Fitting a nanobody to a helical Myb/SANT-like domain

A protein surface that mixes hydrophobic and charged side chains poses a chemical problem: a binder must cover the nonpolar groups without stranding charges away from water. The Myb/SANT-like DNA-binding domain-containing protein of Pleurodeles waltl presents such a surface, with leucines, tryptophans and acidic residues set along its helices. Its partner here is a 116-residue nanobody.

Target sequence: MARVSGERAPAFTSEELERLVDGVLPQYRLIYGTPEQQVSANQKKGIWRAIAKDERTLGVYDRRSTHCRKRWEDLRRWARKTAEAQLGMASQ

Starting nanobody: QLQLVESGGGLVQAGGSMRLSCAASGTIRNYVVGWHRQAPGKQRELVAKIDIFDTDRDDSVKGRFTISRDNTKNTVYLQMNSLKVEDTAVYYCAAVSLTSGFKLYWGQGTQVTVSS

Backbone model:
């Protein structure tokens, strides 16, 4: 069984996170770039659907586009702050 | 376990430039990487960092140092320009995994000596 049923989806595994980063970074400018670089809202939805389809090939969980987008947004916010704190603590 | 090896240090005249490299033993695109330095008798300090999304730099060196990455070579660079004697230090790269529990890895360091 590749999927886990429940009220809340399980946390992304390290393998899933690596796949997520690999899927988003080549598309980063199309989603988050300048207005001239960005694609339409429908095209962005298509990008996220493709990322989710690729995640599901790992057989871990039925990741949908909203799972992937939300996890990426959390990764942007928290990973940056957490990594900065760890790097800053190592300085002293 | 990720291994980091710094290179490119050495002796340079004040006003000169130098590029340091930090070669990783594995894929680093999932890492935030920082360059730190430690001058004799001083605490180690962060001088530049780069995340997987954007470039972010420590303003302590006022734009003289630029960090960049090449994920195809698993290497991070520190371009140091307009070097001053006070930049003399051992330079270390450090990497924090974003996908494996935020574990911190250190290189062994490379000496940079700026002579007047």
């Amino acid at each position: 069984m590749a999927r886990v049923s429940g009220e809340r989806a399980p946390a992304f595994t390290s393998e899933e996170l690596e796949r997520l980063v690999d899927g988003v970074l080549p598309q980063y400018r199309l989603i988050y770039g300048t207005p001239e670089q960005q694609v339409s809202a429908n095209q962005k939805k298509g990008i996220w659907r493709a990322i989710a389809k690729d995640e599901r090939t790992l057989g871990v969980y039925d990741r949908r586009s909203t799972h992937c987008r939300k996890r990426w947004e959390d990764l942007r916010r928290w990973a940056r702050k957490t990594a900065e704190a760890q790097l800053g603590m190592a300085s002293q | 376990q990720l291994q980091l090896v710094e290179s490119g240090g050495g002796l340079v005249q004040a006003g000169g430039s130098m590029r340091l490299s930090c070669a990783a033993s594995g894929t680093i695109r999932n890492y935030v990487v920082g360059w730190h330095r430690q001058a004799p008798g001083k605490q180690r300090e962060l001088v530049a960092k780069i995340d997987i999304f954007d470039t972010d730099r420590d303003d302590s060196v006022k734009g003289r140092f630029t960090i960049s990455r090449d994920n195809t070579k698993n290497t991070v660079y520190l371009q140091m320009n307009s070097l001053k004697v006070e930049d003399t230090a051992v330079y270390y790269c450090a990497a924090v995994s974003l996908t494996s529990g935020f574990k911190l890895y250190w290189g062994q360091g490379t000496q940079v000596t700026v002579s007047s």

All structures and effects are computed rather than measured, each effect coming from a comparison of predicted interfaces. Numbering runs sequentially along each chain, not by an antibody scheme, and residues belong to the nanobody unless marked as the target's. Each mutant is made from, and compared with, the current lead, initially the starting design.

The first mutant is N30Q/F53D. In CDR1, N30 only grazes target E18 and V21, while F53 in CDR2 rests against target Y28, W72, L75 and R76. With N30Q/F53D, the predicted association seems to deteriorate, and no reliable pose emerges. A carboxylate probably suits that largely hydrophobic patch poorly, although the two substitutions cannot be judged separately.

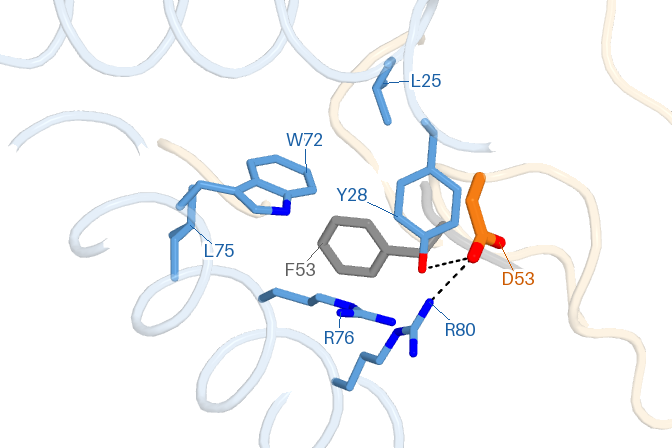
F53D, with the old side chain in gray, the new one in orange, and target residues including Y28, W72, L75 and R76 in blue. The close-ups each come from a single predicted structure, whose polar contacts are dashed; the text counts only contacts that most of the models share.

F53H/V96F changes the same phenylalanine along with V96 in CDR3, which lies against target A83, Q86 and L87. Upon these substitutions, the complex is predicted to form less readily. Its geometry is uncertain, and either the more polar ring at 53 or the added bulk at 96 could be responsible.

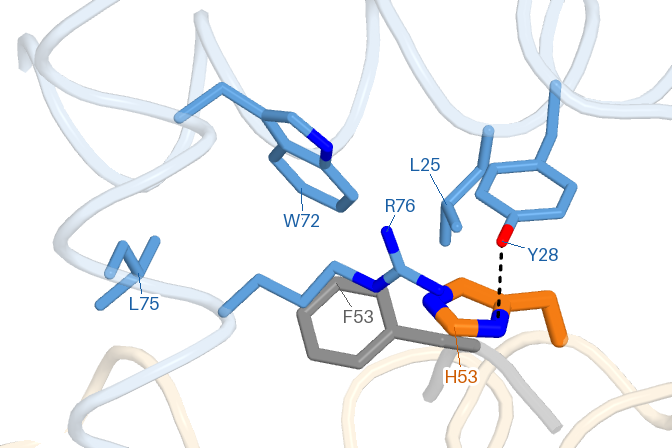
F53H beside target L25, Y28, W72, L75 and R76.

R29G removes the CDR1 side chain that makes a salt bridge to target D22. This variant shows reduced predicted binding and cannot be placed with confidence. Loss of the charge pair is a likely cause, and glycine may also loosen the loop.

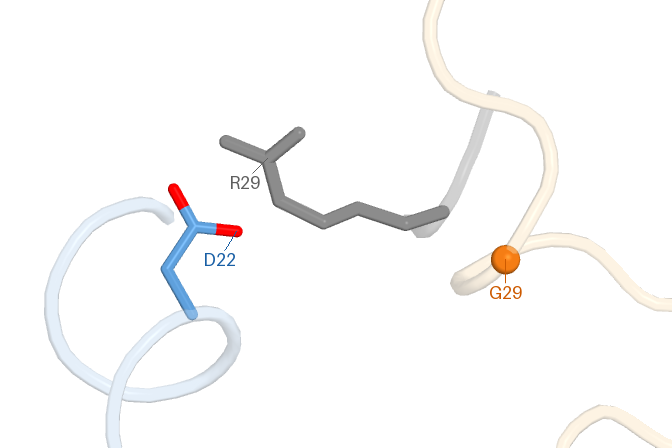
R29G beside target D22.

T99Y alters a CDR3 threonine that touches target L17 and E18 and makes a backbone hydrogen bond to target S14. Predicted affinity after T99Y stands below that of the current lead. There is no dependable structure to inspect, but a phenol ring may be too large for the space that threonine fills.

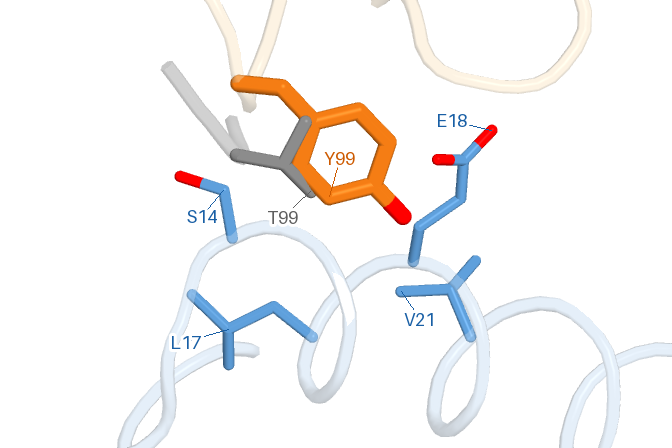
T99Y beside target S14, L17, E18 and V21.

G34R puts arginine at a CDR1 glycine that just brushes target L87. Relative to the current lead, it makes the nanobody a poorer predicted binder, with no settled pose. A long, charged side chain is plausibly hard to accommodate beside that leucine.

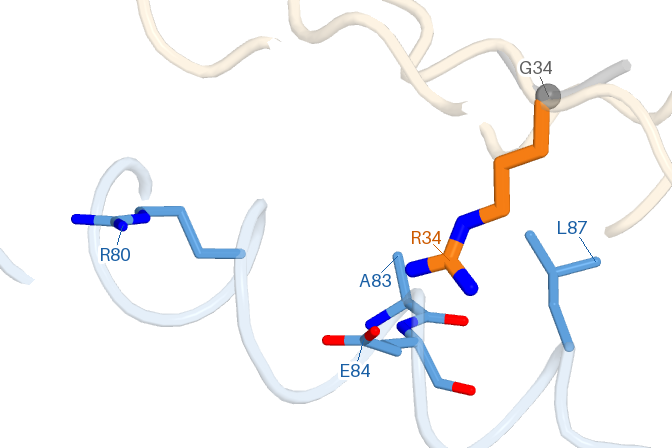
G34R beside target R80, A83, E84 and L87.

F102R replaces a CDR3 phenylalanine that contacts target A79 and T82 and has a backbone hydrogen bond to target Q86. Here, modelled binding stays about where it was. Arginine leans on target W78 instead and keeps the backbone bond, suggesting that the ring is dispensable. The substitution is not carried forward.

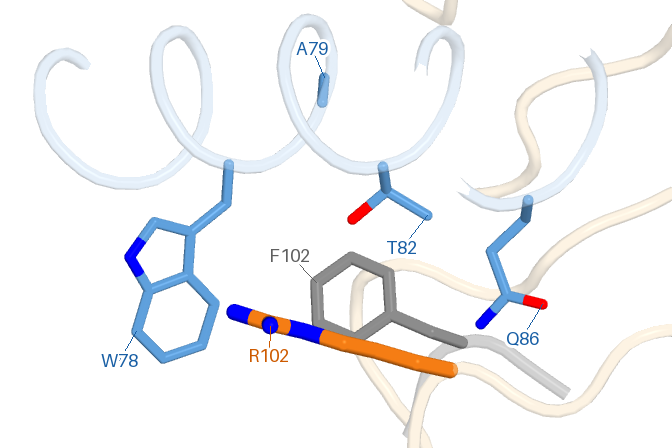
F102R beside target W78, A79, T82 and Q86.

D51Y exchanges a CDR2 aspartate that pairs with target R80. With D51Y, the predicted association seems to hold. Tyrosine lies against the same arginine and K49 gains contact with target L87, so packing may offset the lost salt bridge. The starting design remains the current lead.

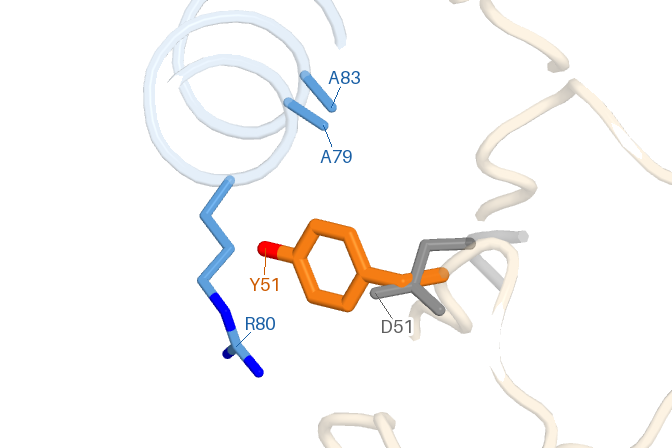
D51Y beside target A79, R80 and A83.

N30Y returns to the asparagine at the edge of target E18 and V21. Upon N30Y, the complex is predicted to form far more readily. Tyrosine packs against target E18, V21 and D22 and hydrogen bonds to that aspartate. Its reach and polar tip apparently turn a glancing contact into a substantial one, and the gain comes even though D51 and D56 lose their salt bridges to target R80. This mutant becomes the current lead.

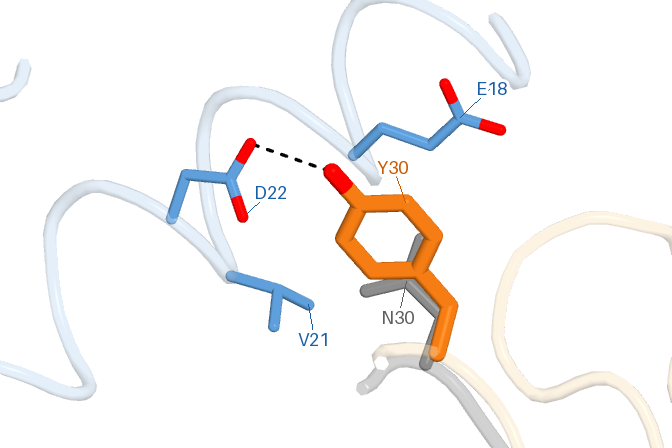
N30Y beside target E18, V21 and D22.

I52L moves the branch point of a CDR2 side chain that now touches target V21 and L25. The variant shows essentially unchanged predicted binding. Leucine keeps only the valine contact, so touching target L25 from here seems to matter little. The lead retains I52.

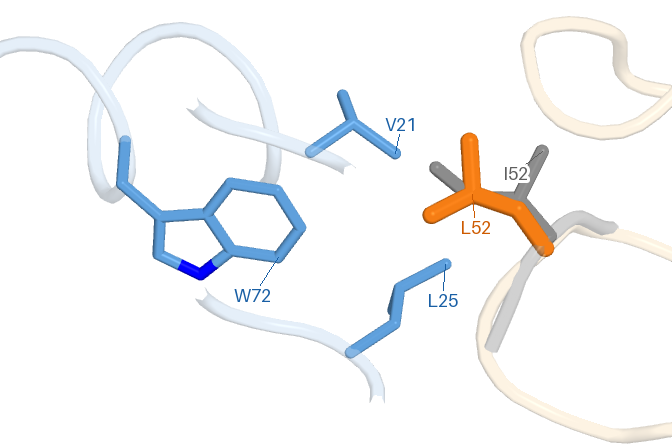
I52L beside target V21, L25 and W72.

Y30F deletes the hydroxyl of the tyrosine that covers target E18, V21 and D22 and hydrogen bonds to the last of these. Computed affinity after Y30F stands below that of the current lead. The ring still touches all three residues, but the hydrogen bond is gone. Elsewhere, I52 loses target L25 and D51 regains its bridge to target R80. Because the two side chains differ by one oxygen, the comparison suggests that the hydroxyl contributes beyond ring packing. Y30 stays.

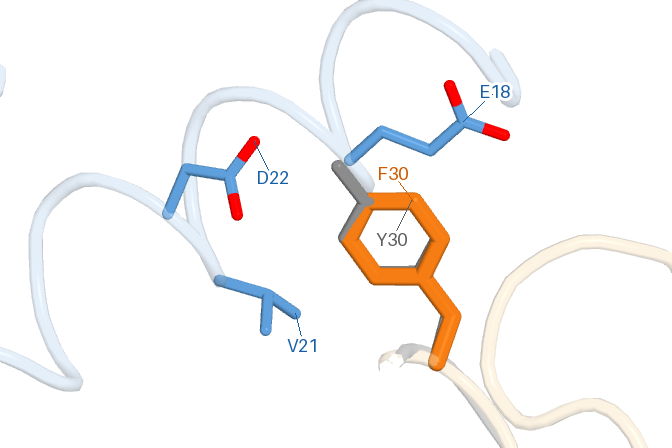
Y30F beside target E18, V21 and D22.

G34S/L98I changes the glycine near target L87 and a CDR3 leucine resting on target A79. Relative to the current lead, the pair gives a roughly equivalent predicted binder and is not kept. S34 now packs against target L87, I98 maintains the alanine contact, and V96 loses target Q86. Position 34 thus appears to have room for a small side chain, though not for arginine.

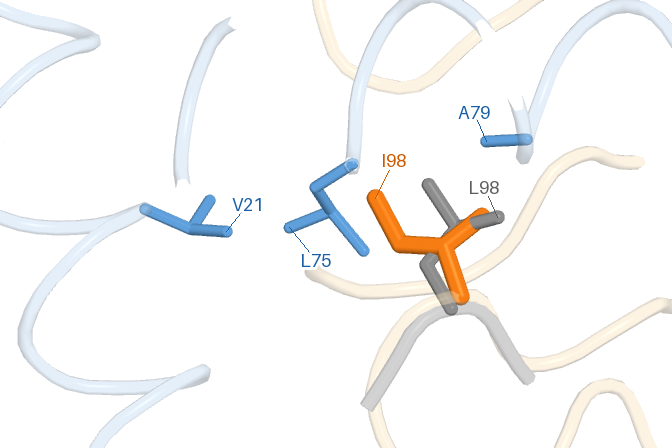
L98I beside target V21, L75 and A79.

F102D introduces an acid where the lead's phenylalanine touches target W78 and T82 and bonds through its backbone to target Q86. In this case, predicted binding gets worse. Aspartate merely skims that glutamine, with neither the packing nor the hydrogen bond. Since arginine keeps the bond and is tolerated, its loss is a plausible cause, perhaps together with the cost of partly dehydrating a carboxylate. The lead is unchanged.

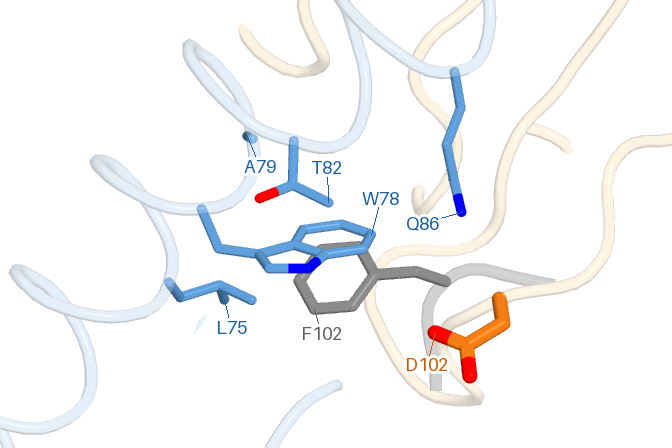
F102D beside target W78, A79, T82 and Q86.

L98I/S100R alters two CDR3 residues, the leucine on target A79 and a serine in faint contact with target S14. With L98I/S100R, the predicted association seems to improve. I98 reaches target L75 as well as A79, while R100 lies along target S14 and forms a salt bridge with target E18. T99 also gains a hydrogen bond to that glutamate. The new charge pair is an attractive explanation, as L98I brings no gain alongside G34S, but neither substitution is tested alone. Both pass into the current lead.

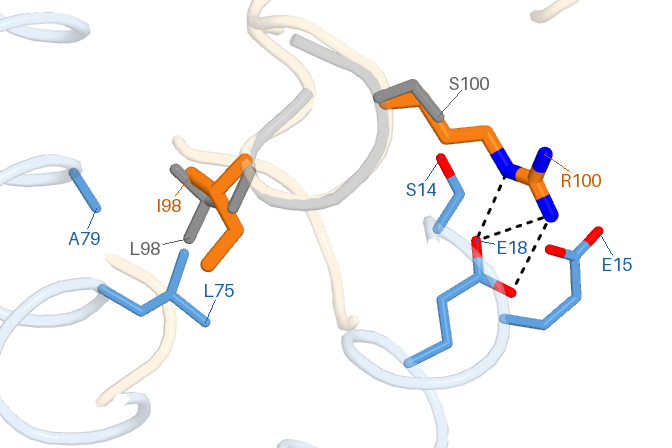
L98I/S100R beside target S14, E15, E18, L75 and A79.

R57Y changes a CDR2 arginine with no persistent target contact. Upon R57Y, the complex is expected to form about as readily as before. Tyrosine likewise makes no lasting contact, which probably explains the indifference despite some shifts among its neighbors. The lead keeps R57.

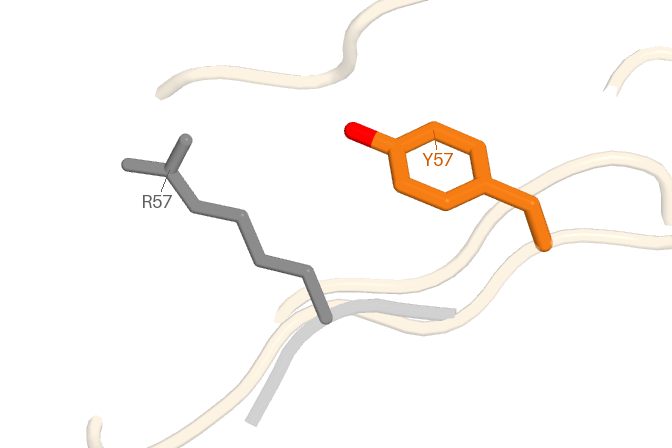
R57Y, with the old binder laid onto the new pose and no target residue near enough to draw.

F102G strips the side chain from a residue that now contacts target W78, A79 and T82 and still has its backbone bond to target Q86. The variant shows improved predicted binding and becomes the current lead. Glycine gives up the packing but preserves the bond, and I98 loses target L75. Farther away, K49 and D58 gain hydrogen bonds to the target backbone at G88 and A90, respectively. The local contacts do not explain the gain, but removing the ring may let the nanobody settle against that target loop.

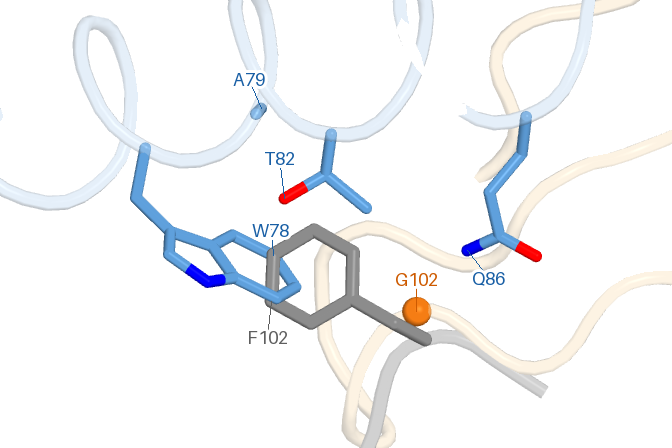
F102G beside target W78, A79, T82 and Q86.

I52L is tried again in this background, where isoleucine touches target V21 and L25. Predicted affinity after I52L stands about level with that of the current lead. Leucine again keeps only the valine contact, and S60 loses touch with target A90. Either aliphatic shape seems adequate, and I52 is retained.

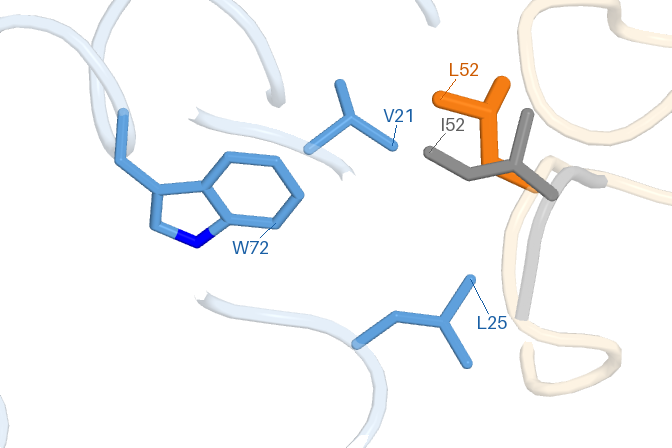
I52L in the F102G background, beside target V21, L25 and W72.

The best design overall is N30Y/L98I/S100R/F102G. It is predicted to bind far better than the starting nanobody, with a confidently modelled interface.

Final nanobody: QLQLVESGGGLVQAGGSMRLSCAASGTIRYYVVGWHRQAPGKQRELVAKIDIFDTDRDDSVKGRFTISRDNTKNTVYLQMNSLKVEDTAVYYCAAVSITRGGKLYWGQGTQVTVSS

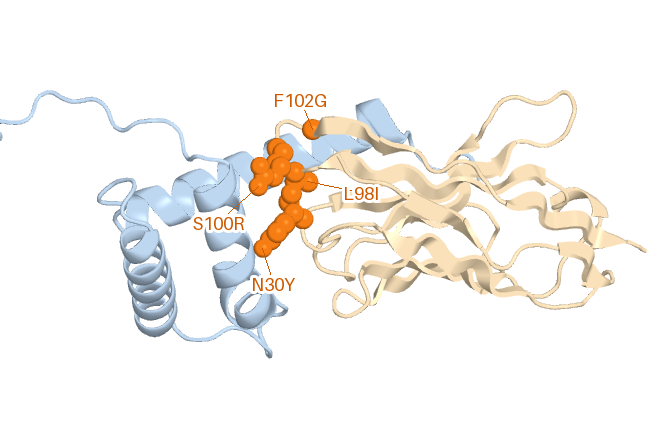
The whole final complex, with the target in pale blue, the nanobody in pale orange, and side chains that differ from the start as orange spheres.

Taken together, the predictions favor a binder that meets the target's acidic helix with positive charges and hydrogen bond donors. R29 pairs with target D22, and Y30 supplies both a ring for packing and a hydroxyl for the same aspartate. R100, introduced with I98, pairs with target E18, while a compact T99 fits against target S14, L17 and E18. The hydrophobic surface is matched by phenylalanine at 53 against target L25, Y28 and W72, by isoleucine or leucine at 52 and 98, and by V32 and V96 against target L87. Toward the target's C terminus, H36, K49 and D58 bond to its backbone. Position 102 appears to need its backbone bond to target Q86 more than any side chain, with glycine the most favored residue tried.

The predictions disfavor removing R29's side chain or Y30's hydroxyl, and placing arginine at 34, tyrosine at 99 or aspartate at 102. Polar replacements for F53 also look unpromising, although that evidence comes only from double mutants.